The target was the late embryogenesis abundant protein LEA-2 subgroup domain-containing protein from Moniliophthora roreri.

Target sequence: MFFRFSPVLFGLFAVNVLASPAPVEERQALDLTGLVQRVDIFVTQKSNDQNLVDVQVTATNPTSEELSLESISTTAVRKNTETVVYFELTHDFVPPLVVPALGEQQSEKIVDVLLTRGILGTVELVELGTLDLKNTSVVVSVGGESVAVNVPDQGNVGAV

Starting nanobody, numbered sequentially along the chain: QVQLQESGGGLVQPGGSLRLSCAASGDVFSDYLMGWYRQAPGHQRELVAVKSSGDNADYTESVKGRFTISRDNARKMVYLQMNSLKPEDTAVYYCNALRIFYRGGPLEYISYWGQGTQVTVSS

The two are predicted to dock like this:
Amino acid sequence: MFFRFSPVLFGLFAVNVLASPAPVEERQALDLTGLVQRVDIFVTQKSNDQNLVDVQVTATNPTSEELSLESISTTAVRKNTETVVYFELTHDFVPPLVVPALGEQQSEKIVDVLLTRGILGTVELVELGTLDLKNTSVVVSVGGESVAVNVPDQGNVGAV
Amino acid sequence: QVQLQESGGGLVQPGGSLRLSCAASGDVFSDYLMGWYRQAPGHQRELVAVKSSGDNADYTESVKGRFTISRDNARKMVYLQMNSLKPEDTAVYYCNALRIFYRGGPLEYISYWGQGTQVTVSS
């Protein structure tokens, strides 16, 4: 009888003692939820011939400190799914993209991004107008200190 | 400048087949990507299939293996063969003509729509 309550009480203590089971690393890292405000896609002759587009991202800084965005890695997918991938983007900003505190900044064009499904598999964006971003990670600098941050998945990111 | 007219919709039992047709008139047909979209009540219009003027086509996952898009550039026709129909395929089906301009600016396109044809799959 007693040790039955001990496991339950330890479980309650484990929740309290495991007061660190909360994602401590995410709480210690910057909260960049909603970092990507929109993705603009630019079509060129390379798009027709090689399924390559140019992309600009507009980053939003939800923090009270200036951010220098050093790199981004993200996967653009059809809204409400993870299986229809439009493109994967991995880019180093040189120089870093400076995003004002509580502000936003559009990047320069990121060239030659491959459309995973080609033009045909991507034209639905004309009608949809948005996409989702999955598996987003960034390296940012705040006050001269660089840190890697996992950004929560984003839905309904404006894309056209 | 482009007019699209769909036909071939109707009522069909689950597991049945229908063939939709879309007749295009107006501008140069070969410059357009031709597509079929569908919209069920209370849902957003969604892409079903799209066909280039050449050999390439693409499909939404829920219809792959059951639906086939084809086009006849000389007659300015596009078709959707729908096999193994399910109640979930019930919708208004729209023909679409899309031309993309590859000019290096923001996405630039011209798009035209037909009036739609009803497909109902029920016992």
């Amino acid at each position: 009888m007693f040790f039955r309550f001990s496991p339950v009480l330890f479980g309650l203590f484990a929740v309290n003692v495991l007061a660190s089971p909360a994602p401590v690393e995410e709480r210690q890292a910057l909260d960049l939820t909603g970092l990507v405000q929109r993705v603009d896609i630019f079509v060129t002759q390379k798009s027709n011939d090689q399924n390559l587009v140019d992309v600009q991202v507009t980053a939003t800084n939800p923090t009270s400190e200036e951010l220098s965005l050093e790199s981004i890695s993200t996967t653009a997918v059809r809204k409400n799914t993870e299986t229809v991938v439009y493109f994967e983007l991995t880019h180093d900003f040189v120089p870093p993209l400076v995003v004002p505190a509580l502000g936003e900044q559009q990047s320069e064009k990121i060239v030659d991004v491959l459309l995973t499904r080609g033009i045909l598999g991507t034209v639905e964006l004309v009608e949809l107008g948005t996409l989702d971003l999955k598996n987003t990670s960034v390296v940012v600098s705040v006050g001269g200190e660089s840190v890697a941050v996992n950004v929560p998945d984003q839905g309904n990111v404006g894309a056209v | 400048q482009v007019q699209l007219q769909e036909s071939g919709g109707g009522l069909v039992q689950p597991g049945g087949s229908l063939r939709l047709s879309c007749a295009a008139s107006g501008d140069v047909f070969s410059d357009y990507l031709m597509g079929w979209y569908r919209q069920a009540p209370g849902h957003q219009r969604e892409l079903v299939a799209v066909k280039s003027s050449g050999d390439n086509a693409d499909y939404t996952e829920s219809v792959k293996g059951r639906f086939t898009i084809s086009r006849d550039n000389a007659r300015k026709m596009v078709y959707l063969q729908m096999n193994s129909l399910k109640p979930e395929d019930t919708a208004v089906y729209y023909c679409n003509a899309l031309r993309i301009f590859y000019r290096g600016g923001p996405l630039e396109y011209i798009s035209y729509w037909g009036q739609g044809t009803q497909v109902t799959v029920s016992s």

All structures and effects described here came from computation, and none was measured in the lab.

The first variant combined L98P and R103S in the binder's CDR3 and ranked far lower than the starting design. L98 had rested against the target's V123, while R103 had formed a backbone-to-backbone hydrogen bond with the target's V43. The variant could not be placed reliably on the target. Proline restricts the backbone and may have distorted the base of the loop, though its effect could not be separated from that of R103S.

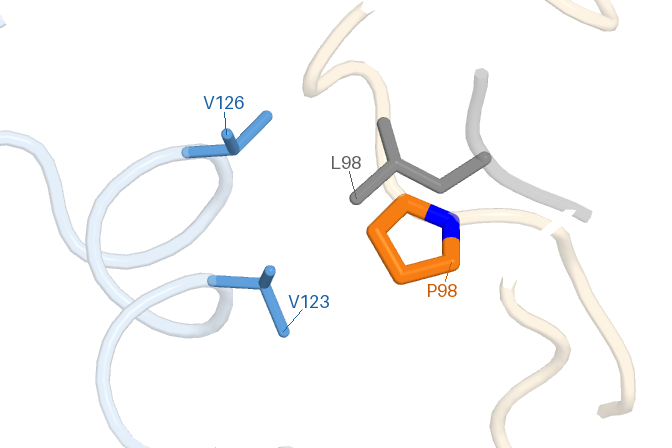
L98P overlaid on the earlier pose, with the old side chain in gray, the new one in orange and target residues V123 and V126 in blue. Dashes in these pictures mark polar contacts in a single prediction; the text follows the consensus of the predictions, so the two can differ.

Y102F with G104F, also in CDR3, was predicted to be very damaging. Y102 had lain against the target's V43, T44, S47 and N48, whereas F102 kept only V43. F104 reached the target's T44 but gave up glycine's backbone hydrogen bonds to V43 and K109. A bulky ring may not have suited the loop shape that glycine allowed.

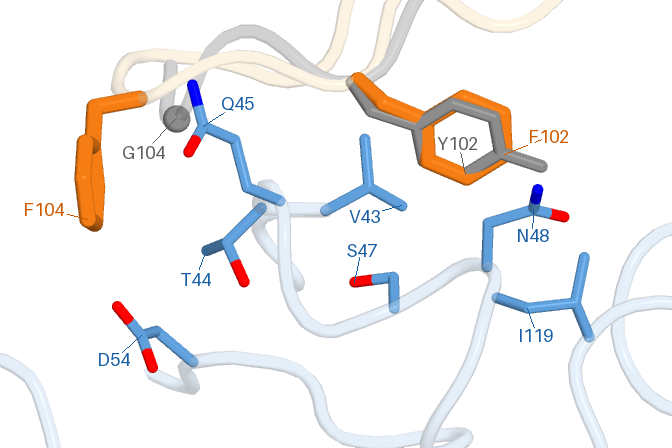
Y102F and G104F near target residues V43, T44, S47 and N48.

Pairing L98S with I100L was predicted to weaken binding greatly. These CDR3 positions had faced a hydrophobic patch on the target, with L98 against V123 and I100 grazing V43, I119 and V123. No dependable binding pose emerged. A small polar serine would plausibly cover that patch poorly, although the reshaped side chain at 100 could also have contributed.

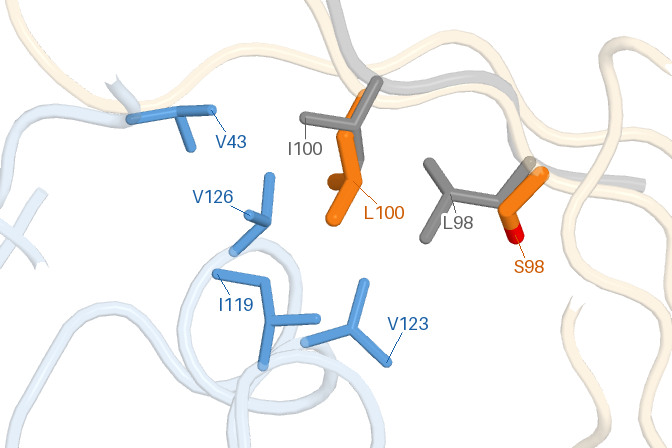
L98S and I100L with target residues V43, I119, V123 and V126.

The CDR3 mutations Y102R and Y109K ranked lower than the starting design. R102 left tyrosine's site to hydrogen-bond with the backbone of the target's I41 and lean on F42. K109 kept the contact with the target's V126 and added a salt bridge to E127. However, the binder shifted, and its framework residues Y37 and L47 lost the target's E127 and E124, respectively. The new polar bonds apparently did not make up for the packing that was lost.

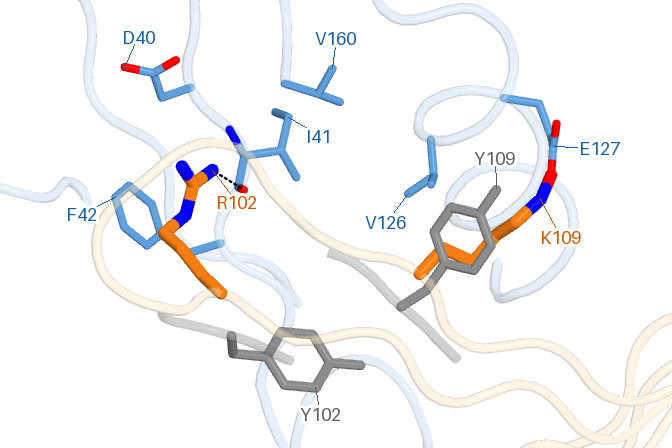
Y102R and Y109K near target residues I41, F42, V126 and E127, with the old binder overlaid on the new pose.

N56Y in CDR2, together with I100V in CDR3, was predicted to be very harmful. N56 had only brushed the target's L120, and I100 had been just as loosely engaged with the hydrophobic patch. The variant had no trustworthy pose, and those faint earlier contacts did not explain so large a drop.

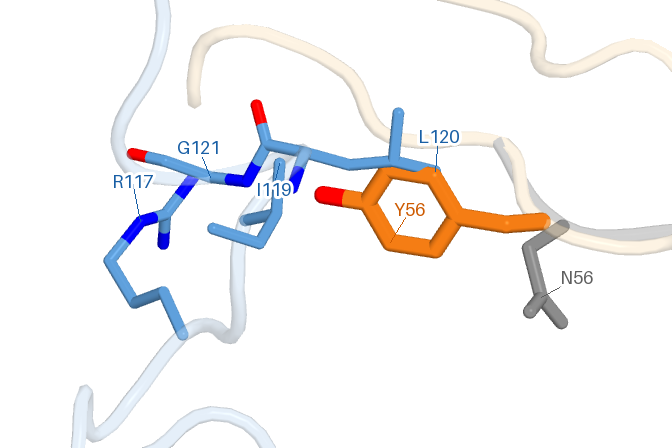
N56Y overlaid on the earlier pose, beside target residues R117, I119, L120 and G121.

A variant carrying S52F in CDR2 and G105N in CDR3 ranked far lower. S52 had skimmed the target's L120, and G105 its F42 and V43. Both mutations put larger residues close to the target, so crowding was one possible cause, but there was no reliable structure to confirm it.

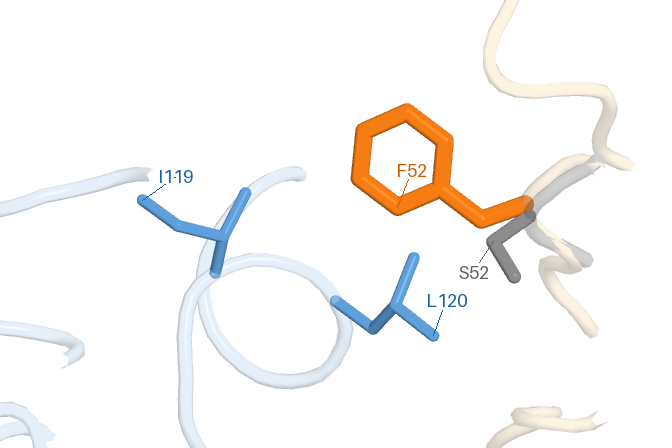
S52F overlaid on the earlier pose, beside target residues I119 and L120.

Y102T and P106K in CDR3 were predicted to weaken binding sharply. They removed the aromatic ring that had covered the target's V43, T44, S47 and N48, along with the proline that had rested on its F42. The modelling settled on no clear pose, perhaps because the loop had lost both packing surface and rigidity.

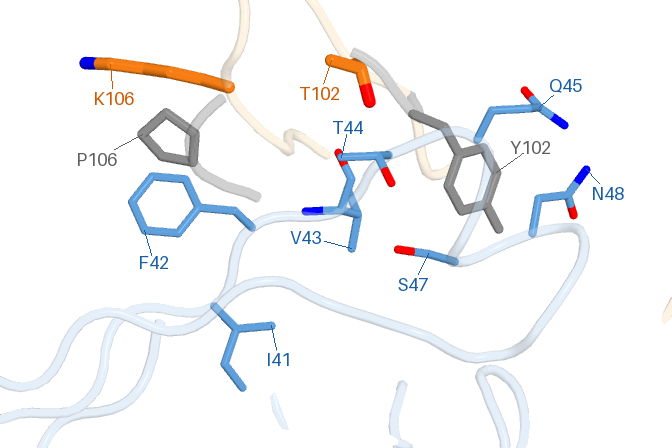
Y102T and P106K overlaid on the earlier pose, near target residues F42, V43, T44 and N48.

The CDR2 pair S52A and D58G was predicted to strengthen binding and became the best design so far. D58 had formed a salt bridge with the target's R117 and pressed against L120, while G58 only grazed I119 and L120. Position 52 exchanged a light touch on the target's L120 for equally light ones on N48 and I119.

The binder as a whole also moved. Its L33 went from the target's L120 to N48 and I119, and its Y37 gained a hydrogen bond to the target's E127. Its L47 lost the target's E124, and its K64 no longer sat near the like-charged R117. Trimming CDR2 may have allowed a fit worth more than the salt bridge, though neither mutation could be credited alone. Both were carried forward.

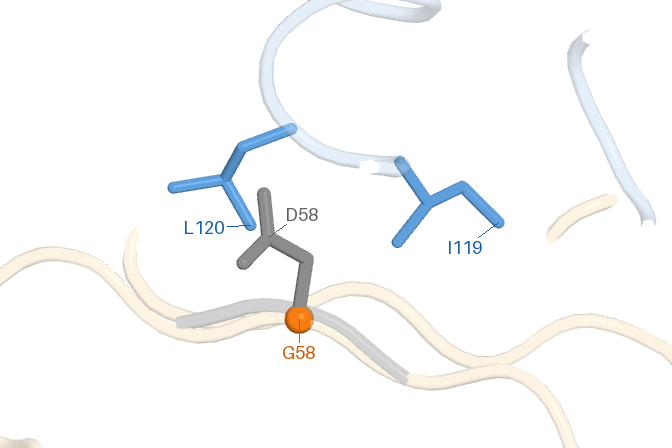
D58G beside target residues I119 and L120, with the old binder overlaid on the new pose.

On this new background, G58E with I100M ranked far lower. E58 pressed against the target's L120 and G121, where glycine had made little contact. I100 had by now settled against the target's V43 and V126, but M100 met V123 instead. The pose shifted, returning the binder's L33 to L120 and breaking Y37's hydrogen bond, although the binder's R45 gained a salt bridge to E127. The longer side chains seemed to undo much of the preceding rearrangement.

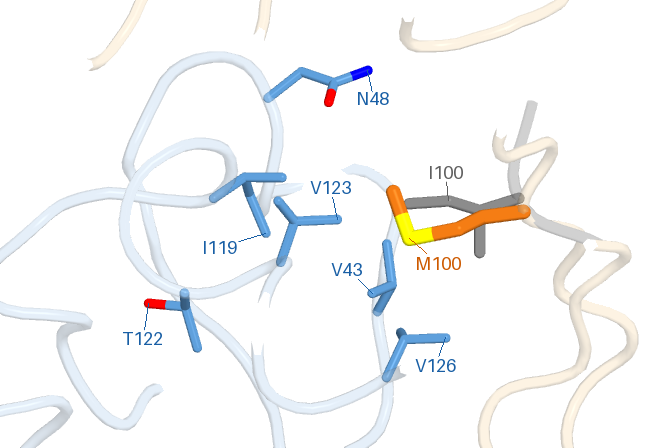
I100M among target residues V43, I119, V123 and V126.

N56L plus G105A was predicted to be harmful relative to the best design so far. In that design's pose, N56 hydrogen-bonded to the target's N51 and the backbone of N48, and lay against D49. L56 packed against the target's D49, N51 and I119, but its side chain could form no hydrogen bonds. That loss probably outweighed the firmer contact with the target's V160 that came with A105.

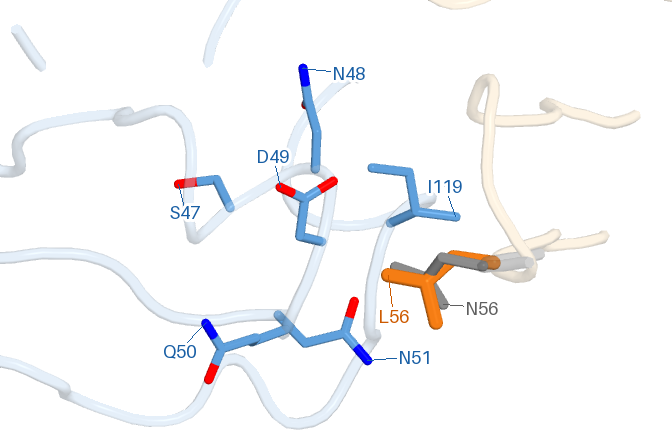
N56L with target residues N48, D49, N51 and I119.

V28G in CDR1 and Y102F in CDR3 ranked higher, and both were kept in the best design so far. Position 28 had no lasting contact with the target before or after. F102 preserved tyrosine's packing on the target's V43, T44 and Q45 while dropping its hydrogen bond to N48, suggesting that the ring mattered more than the hydroxyl. The contacts did not explain the gain or show which mutation supplied it. Y102F had fared badly earlier, but with G104F as its partner and from a different pose.

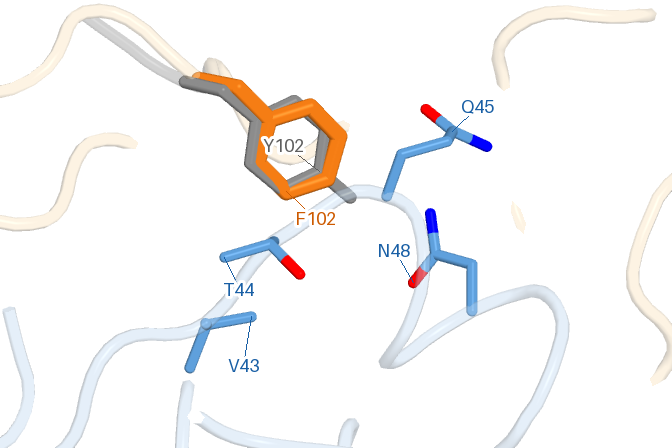
Y102F beside target residues V43, T44, Q45 and N48.

Restoring tyrosine with F102Y while adding G104R was predicted to weaken binding. The ring kept the target's V43 but lost T44 and Q45, and the binder's N56 lost its packing on D49 and I119. G104 had made no steady contact, and R104 merely brushed the target's F42. Both variants that replaced G104 left residue 102 packing on V43 alone, which hinted that this glycine helped position the ring.

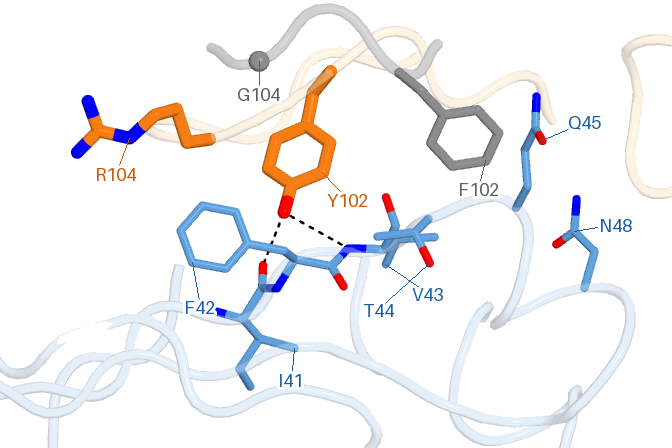
F102Y and G104R near target residues F42, V43, T44 and Q45.

Next came L98I and L107W in CDR3, which ranked lower than the best design so far. I98 met the target's V123 just as leucine had. L107 had spanned the target's V43, V126, A159 and V160. W107 kept V43 and V126 and added L125 and I41, including a hydrogen bond to the I41 backbone, but let go of the strand residues A159 and V160. Leucine may have fitted better between helix and strand, though a cost from isoleucine's branching at 98 remained possible.

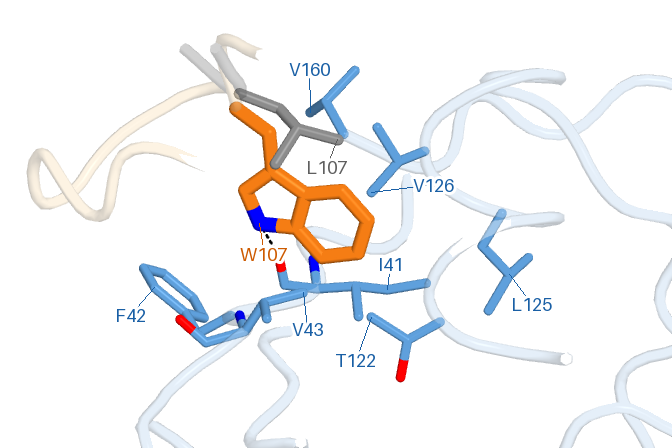
L107W among target residues I41, V43, L125, V126 and V160.

L33V in CDR1 combined with L107M was predicted to be highly damaging. The shorter V33 held on to the target's I119 but no longer reached N48. M107 kept the target's V43 and V126 and gained T122 and a backbone hydrogen bond with I41, yet, like tryptophan, it lost A159 and V160. The binder's N56, I100 and F102 also shed contacts, suggesting a wider loosening that new packing between P106 and the target's F42 did not offset.

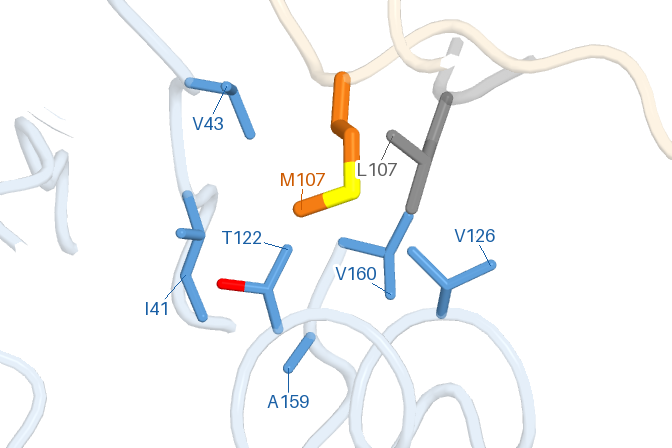
L107M with target residues I41, V43, T122, V126, A159 and V160.

A52S in CDR2 with I110Y in CDR3 ranked far lower. Serine grazed the target's N48 and I119 as alanine had, and neither residue at 110 made steady contact. Elsewhere, the binder's N56 lost the target's D49, and its L107 lost V160. An indirect effect on loop shape was possible, but these modest changes did not account for the size of the drop.

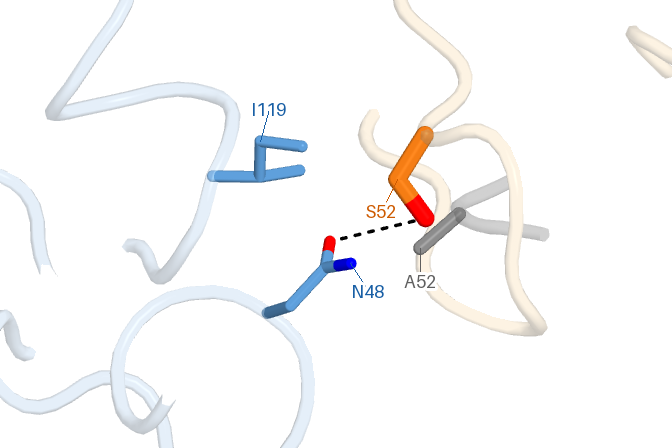
A52S beside target residues N48 and I119.

The best design overall carried V28G, S52A, D58G and Y102F. It ranked far higher than the starting nanobody, and its interface was predicted with confidence.

Final sequence: QVQLQESGGGLVQPGGSLRLSCAASGDGFSDYLMGWYRQAPGHQRELVAVKASGDNAGYTESVKGRFTISRDNARKMVYLQMNSLKPEDTAVYYCNALRIFFRGGPLEYISYWGQGTQVTVSS

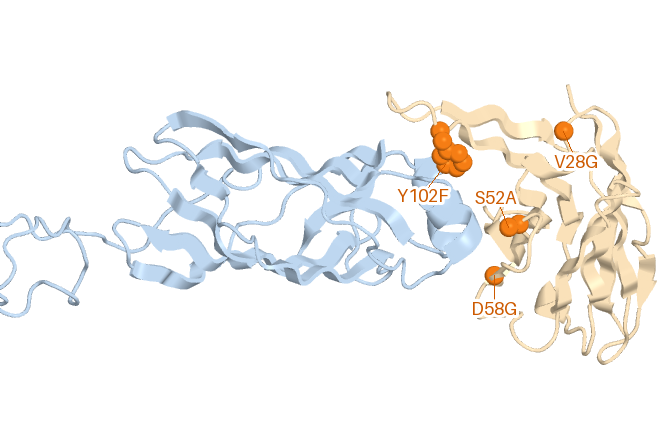
The final complex, with the target in pale blue, the binder in pale orange and the side chains that differ from the start as orange spheres.

Against this target, the predictions favor a binder that covers the hydrophobic surface formed by V43 and the helical residues I119, L120, V123 and V126. The binder's L33, L47, V50, L98 and I100 supplied aliphatic side chains for this, with Y109 adding a ring against V126. They also favor leucine at 107, reaching across to the target's A159 and V160, and an aromatic ring at 102, phenylalanine in the best design, against its V43, T44 and Q45. Polar groups belong where they have partners: the binder's N56 with the target's N48 and N51, and its Y37 with E127. Small residues are favored at binder positions 52 and 58, along with glycines at 104 and 105.

Because the mutations came in pairs, warnings about single positions remain inferences. The predictions argue against enlarging those small residues, shortening L33, replacing L98 or I100, removing the amide at 56 or the ring at 102, and drawing residue 107 away from the target's strand. Variants that gained a salt bridge or hydrogen bond often still ranked lower, so the predictions favor a close fit across the whole surface over any single added bond.